Side-chain swaps in a minibinder for a ParD-like protein

The target is a ParD-like family protein from an unclassified Ketobacter, possibly just one domain of it.

Target sequence: MSRFVNMSDEIVGIAENEMLISGRSLAGQIEFWAKIGRAIERSPQFSYERIKAALSAQIAYDDLTFQEQEVFHEELTEALWAEPGTATKTLYAQLTGPGLDENGKTIFPGDQS

Starting 74-residue minibinder: SRARELFEALPEPLRNILRSLQGTPIYVPALQLLLGVAARVHVGGPDPSRDERRRIVRDAVRRVLELAREAARR

Co-folded model of the target and the binder:
């Protein structure tokens, strides 16, 4: 018996891009990730609490396992691309430094190239 | 202050990274880097793809951590 759930446009879009590579159906792709995610979340090498602690700067990013670091990046990506308020957008528009070069690479203080 | 205002404009996880760097010589460079990324994301050109978003975040995190490690080694 199948059931319907509402999912965000973002996760569905990510799954649609992955289907193009994997050859799975959309539902099959999401179920695949759900099964893997559940198994990993139950693993002793993975702790969402450690990821939350790293996001709060209570533990070091380097203390996370590789899989925890990938989820950490996903959380930061979601936070960074969340729509800011109008006042925040106005502040961003006033910034003179690009943060990224014309090719989309980060610009670092002290970087010679 | 302007610096406080800019700090508060960042999403919470990025603010937490910067709090851990307060009082270090890399705080201002790290703040400038993260603000530049946020500004480019929200007021720059066309929206990047999902893969580009992940690359941008990964690069920014790696660079801040490299600055922190460099400062600690001195």
């Amino acid at each position: 018996m199948s059931r319907f759930v509402n999912m965000s446009d973002e996760i569905v879009g990510i799954a649609e891009n992955e289907m193009l590579i994997s050859g799975r159906s959309l539902a099959g792709q999401i179920e695949f990730w759900a099964k893997i995610g559940r198994a990993i979340e139950r693993s002793p090498q993975f702790s969402y609490e450690r990821i939350k602690a790293a996001l709060s700067a209570q533990i070091a990013y380097d203390d996370l396992t590789f899989q925890e670091q990938e989820v950490f990046h996903e959380e930061l990506t979601e936070a960074l691309w969340a729509e800011p308020g109008t006042a925040t957008k106005t502040l961003y528009a006033q910034l003179t430094g690009p943060g990224l070069d014309e090719n989309g690479k980060t610009i670092f203080p002290g970087d010679q190239s | 202050s302007r610096a406080r205002e800019l700090f508060e404009a960042l999403p919470e996880p990025l603010r937490n990274i910067l709090r851990s760097l307060q009082g270090t010589p890399i705080y201002v460079p790290a703040l400038q880097l993260l603000l530049g990324v946020a500004a480019r994301v929200h007021v720059g050109g066309p929206d990047p793809s999902r893969d580009e978003r992940r690359r941008i975040v990964r690069d920014a995190v790696r660079r801040v951590l490299e600055l922190a490690r460099e400062a600690a080694r001195r």

No experiment stands behind the structures or outcomes here; all are computed predictions.

The binder starts with helices 2, 3 and 4 around the target's Leu76, Leu80 and Trp81, while helices 1 and 3 meet the target's Leu91, Tyr92 and Leu95. Binder Arg58 and Arg69 form salt bridges with target Glu70 and Asp62, respectively. Each candidate makes swaps in the template, the best binder so far, and is compared with it.

1. Problem: Would R2E + L65Q + R69L be expected to raise or lower binding? Solution: Lower it, most likely. In the template, binder Arg2 hydrogen-bonds to target Gln94, Leu65 rests against target Tyr61, and Arg69 pairs with target Asp62. The candidate cannot be placed reliably, so its contacts are unknown. Losing a charge pair and a hydrophobic contact together may be the cost. The template stays.

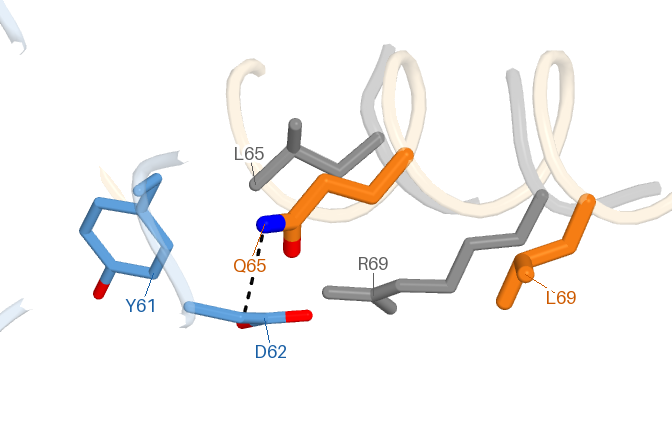
L65Q + R69L near target Tyr61 and Asp62, with old side chains gray, new ones orange and target residues blue. In every panel, a dashed line is a polar contact in that particular model; the text counts only contacts that most of the models share.

2. Problem: Is the predicted effect of R55K + V57F on affinity enhancing, neutral or detrimental? Solution: Detrimental. Binder position 55 makes no lasting contact as either residue. Val57 sits against target Leu76 and Thr77, whereas Phe57 reaches target Leu80 and Trp81, and binder Ile56 loses Trp81. The ring may be too bulky for this part of helix 4. Neither swap is kept.

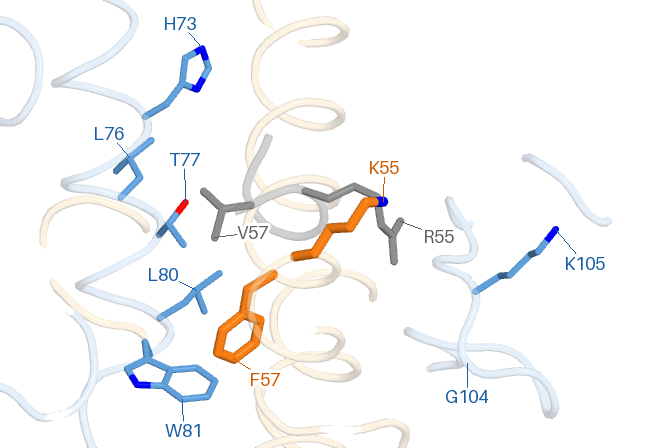
R55K + V57F with target Leu76, Thr77, Leu80 and Trp81.

3. Problem: Is R2L + V41M bad news for predicted binding? Solution: Yes, it is. Binder Leu2 gives up the hydrogen bond to target Gln94. On helix 3, Val41 touches target Leu80 and Trp81, but Met41 keeps only Trp81. A flexible methionine may fit less snugly than a branched valine, though the swaps are not separated. The template stands.

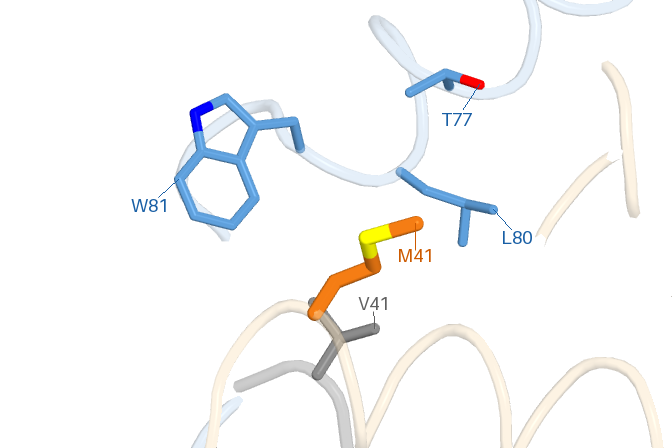
V41M beside target Thr77, Leu80 and Trp81.

4. Problem: Could L14F + V57T weaken the modelled interaction? Solution: Unlikely; it should strengthen it. On binder helix 2, Phe14 keeps the leucine's contact with target Leu76 and extends to Leu80. Thr57, similar in shape to valine, stays against target Leu76 and Thr77 and adds a hydrogen bond to Thr77. Fuller hydrophobic cover and the added hydroxyl could both contribute. This candidate becomes the template.

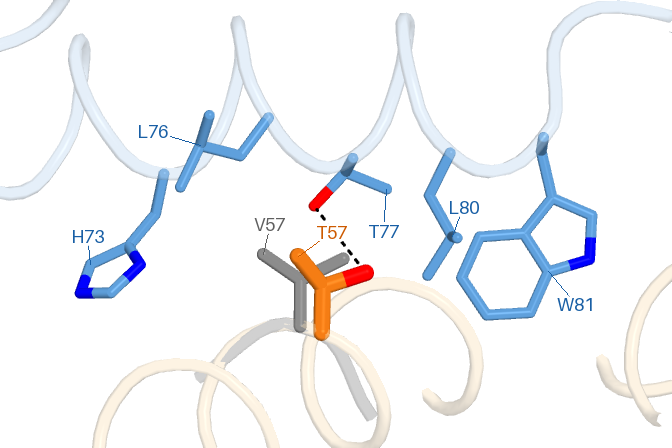
V57T among target His73, Leu76, Thr77, Leu80 and Trp81.

5. Problem: Should R2E + L65R + L67V raise or lower predicted binding? Solution: Lower it, and by a lot. Binder position 2 loses an already faint contact, while Val67 still meets target Phe108, as the leucine did. Arg65 stays against target Tyr61 and bridges to Asp62, but binder Arg69 loses its own bridge there. These modest changes do not explain so large a drop. Nothing carries forward.

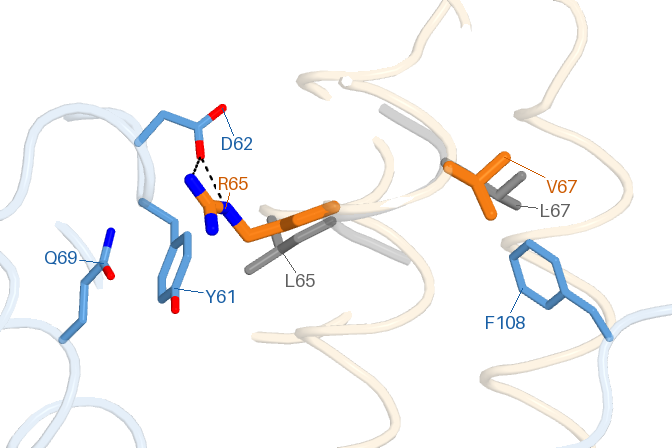
L65R + L67V near target Tyr61, Asp62 and Phe108, with the old binder laid onto the new pose.

6. Problem: How is L35R + R40L expected to affect affinity: enhancing, neutral or detrimental? Solution: Strongly detrimental. On binder helix 3, Leu35 lies against target Leu95, and Arg40 touches target Leu100 and hydrogen-bonds to its backbone. The candidate yields no trustworthy placement. Plausibly, a charge suits the Leu95 surface poorly, and a leucine side chain cannot supply the hydrogen bond. The template is unchanged.

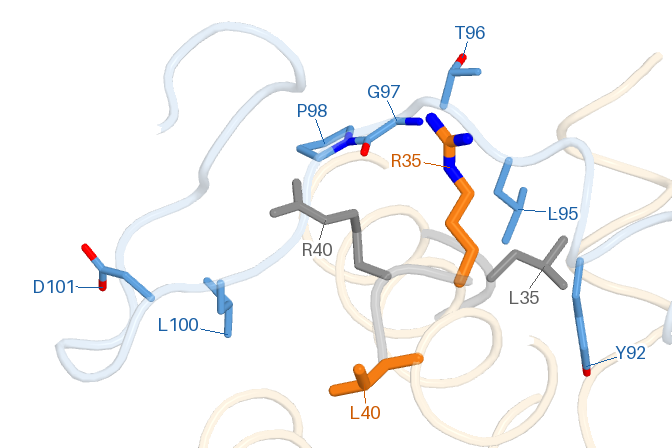
L35R + R40L near target Tyr92, Leu95 and Leu100.

7. Problem: Does I56H + R58T + R69H spell trouble for modelled binding? Solution: Yes. Binder Ile56 touches target Trp81, Leu100 and Gly104, none of which His56 holds. Thr58 only grazes target Thr77, giving up Glu70 and His73. His69 reduces the salt bridge with target Asp62 to a hydrogen bond. Helix 4 seems to loosen in several places, so no single swap can be blamed. All are dropped.

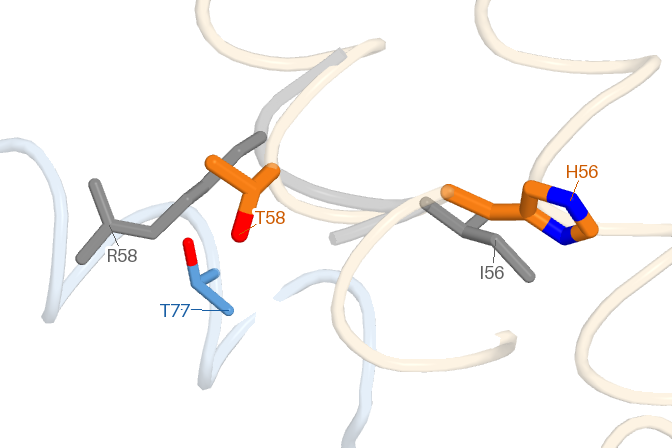
I56H + R58T with target Thr77, the old binder laid onto the new pose.

8. Problem: Could V41I + R50Y weaken the predicted interaction? Solution: Unlikely; it should tighten it. Binder Ile41 keeps target Leu80 and Trp81. Tyr50 trades the arginine's salt bridge with target Glu78 for contact with Glu10, Ile14, Glu74 and Thr77, plus a hydrogen bond to Glu74. A ring with a polar tip plausibly suits this mixed surface, though the swaps share the credit. Binder Thr57 loses its hydrogen bond to target Thr77 but gains contact with Leu80. This is the new template.

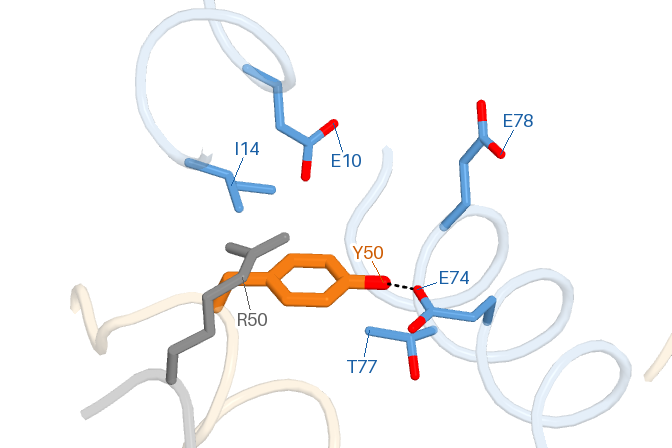
R50Y among target Glu10, Ile14, Glu74, Thr77 and Glu78.

9. Problem: Would P13M + V37T be expected to raise or lower binding? Solution: Lower it sharply. Binder Met13 keeps the proline's contacts with target Leu76 and Ala79 and adds Leu55 and Glu75. Thr37 loses the valine's hold on target Leu100 and Thr106, merely brushing Leu80 and Pro98. Proline may matter for shaping the start of helix 2, or position 37 may need to be nonpolar. The template is retained.

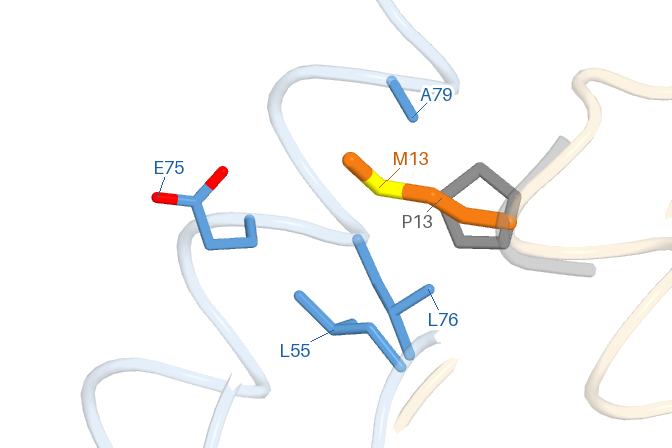
P13M beside target Leu55, Glu75, Leu76 and Ala79.

10. Problem: Is the computed effect of A39L + H42S on affinity enhancing, neutral or detrimental? Solution: Severely detrimental. Binder Ala39 fits against target Tyr92 and Leu95, yet the larger Leu39 hardly reaches Tyr92. His42 hydrogen-bonds to the backbone of target Leu80 and touches Trp81, Pro84 and Tyr92; Ser42 does none of this. Crowding at one position and a gap at the other are plausible causes. Both swaps are discarded.

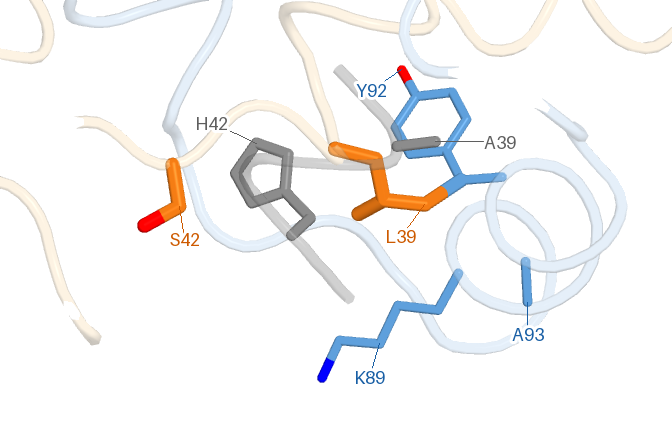
A39L + H42S near target Lys89, Tyr92 and Ala93, with the old binder laid onto the new pose.

11. Problem: Is I56Q + D59W bad news for predicted binding? Solution: Yes, it's bad news. Like histidine earlier, binder Gln56 loses target Trp81, Leu100 and Gly104, suggesting that this position prefers a nonpolar side chain. Asp59 hydrogen-bonds to the side chain and backbone of target Thr106, while Trp59 finds no stable partner, which could also contribute. The template stays.

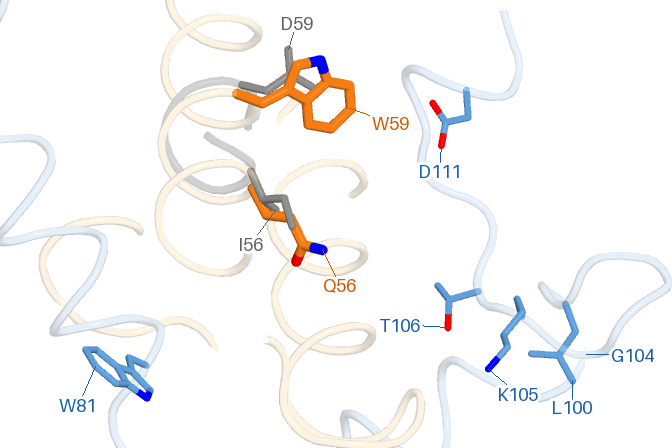
I56Q + D59W near target Trp81, Leu100, Gly104 and Thr106.

12. Problem: Could R2L + A9N + L65R weaken the modelled interaction? Solution: Unlikely; it should stay similar. Binder Leu2 drops the hydrogen bond to target Gln94. Asn9 keeps the backbone hydrogen bond to target Tyr92, touches Leu91 and hydrogen-bonds to Thr88. Arg65 lies against target Tyr61, as leucine did. Unless gains mask losses, R2L and L65R are tolerable, pointing to their companion swaps in candidates 3 and 5. The template is not replaced.

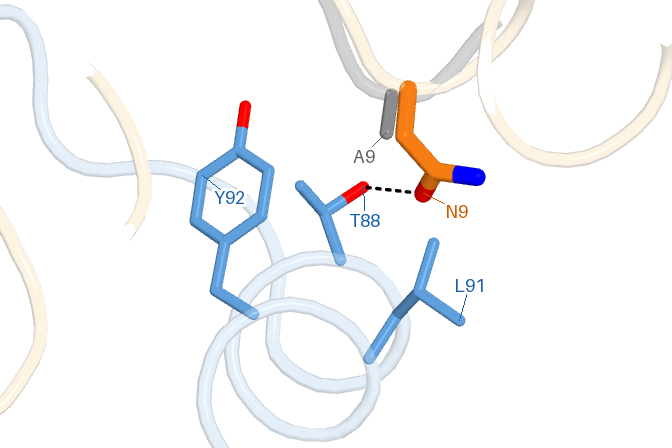
A9N beside target Thr88, Leu91 and Tyr92.

13. Problem: Should P13E + L33A + I41L raise or lower predicted binding? Solution: Lower it, most likely. Binder Glu13 adds target Leu55 to Leu76 and Ala79, but brings a charge to a nonpolar patch. Ala33 still touches target Phe108. Leu41 keeps target Leu80 and loses Trp81. Since methionine also covered only part of that pair, position 41 may need the branching near the backbone that valine and isoleucine share. None of these is adopted.

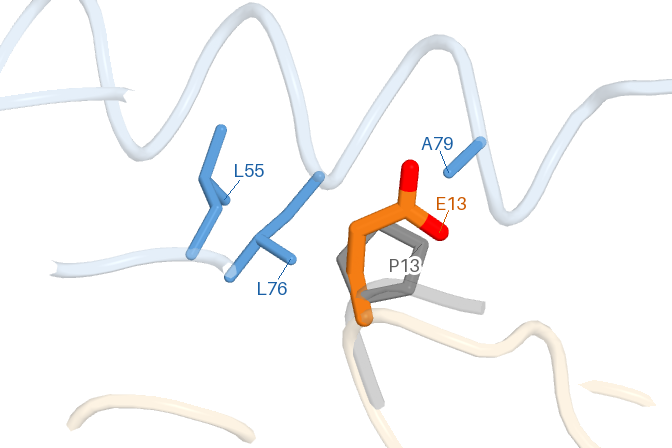
P13E beside target Leu55, Leu76 and Ala79.

14. Problem: How is L10F + R58Q expected to affect affinity: enhancing, neutral or detrimental? Solution: Neutral. Binder loop position 10 only skims target Tyr92 with either side chain. Gln58 stays against target His73 but loses the salt bridge to Glu70. That bridge therefore seems dispensable, perhaps because water competes for such charge pairs. The template remains.

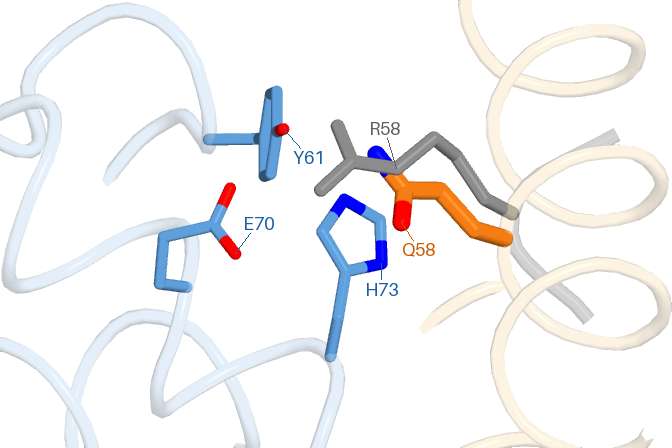
R58Q near target Tyr61, Glu70 and His73.

15. Problem: Does I26V + Q32A + S49P spell trouble for modelled binding? Solution: No, it's good news. Binder positions 26 and 49 have no lasting target contact before or after, and Ala32 loses a slight touch on target Pro109. Elsewhere, binder Leu6 gains target Leu95 and Asp47 gains Trp81, while Pro29 and Leu33 leave target Phe108. The contacts do not explain the gain; alanine may favor helix 3, or proline may stiffen the loop before helix 4. This candidate becomes the template.

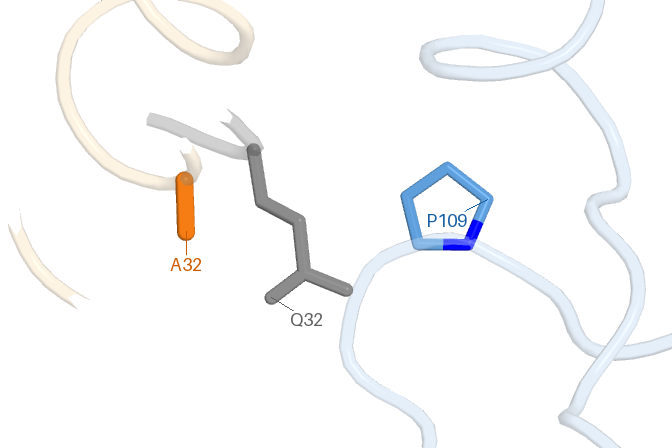
Q32A near target Pro109.

16. Problem: Could L6Q + T57V weaken the predicted interaction? Solution: Yes, it likely does. Binder Leu6 touches target Leu91 and Leu95, but the polar Gln6 keeps only Leu95. Val57 loses contact with target Leu76 and the hydrogen bond that Thr57 makes to Trp81 in this template, and the binder shifts on the target. A useful hydroxyl at 57 would also fit candidate 4, but neither candidate isolates it. The template stands.

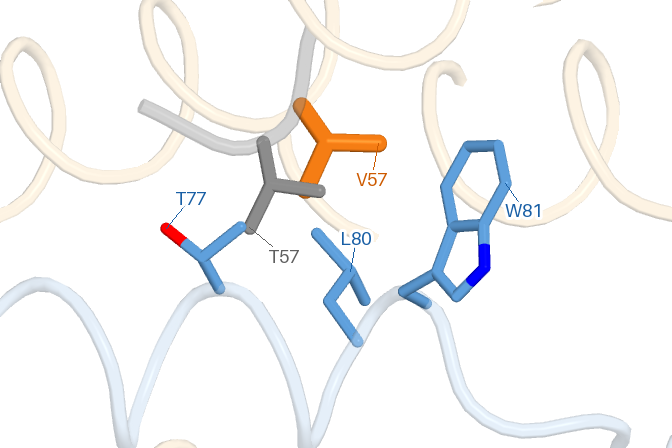
T57V beside target Thr77, Leu80 and Trp81, with the old binder laid onto the new pose.

The best design is candidate 15, carrying L14F + I26V + Q32A + V41I + S49P + R50Y + V57T. It is predicted to bind far better than the start, with a confidently modelled interface.

Final sequence: SRARELFEALPEPFRNILRSLQGTPVYVPALALLLGVAARIHVGGPDPPYDERRRITRDAVRRVLELAREAARR

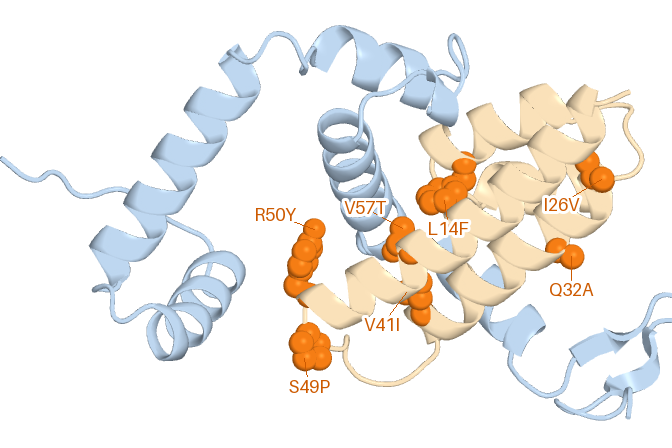
The final complex, target pale blue and binder pale orange, with side chains that differ from the start as orange spheres.

The predictions favor close cover of the target's Leu76, Leu80 and Trp81. In the binder, that means proline at 13, an aromatic ring at 14, isoleucine or valine at 41, histidine at 42, a nonpolar side chain at 56 and a small hydroxyl-bearing one at 57. The target's Leu91, Tyr92 and Leu95 appear to want leucines at binder positions 6 and 35 and a small residue at 39. Tyrosine at binder position 50 suits the mixed surface around target Ile14 and Glu74. Binder Arg69 is worth keeping opposite target Asp62, while positions 2, 10, 58 and 65 tolerate some change.

The predictions disfavor polar or charged replacements at the binder's hydrophobic contacts 6, 35, 37 and 56, extra bulk at 39 or 57, and shrinking His42. Because the swaps always come in groups, each of these preferences is an inference.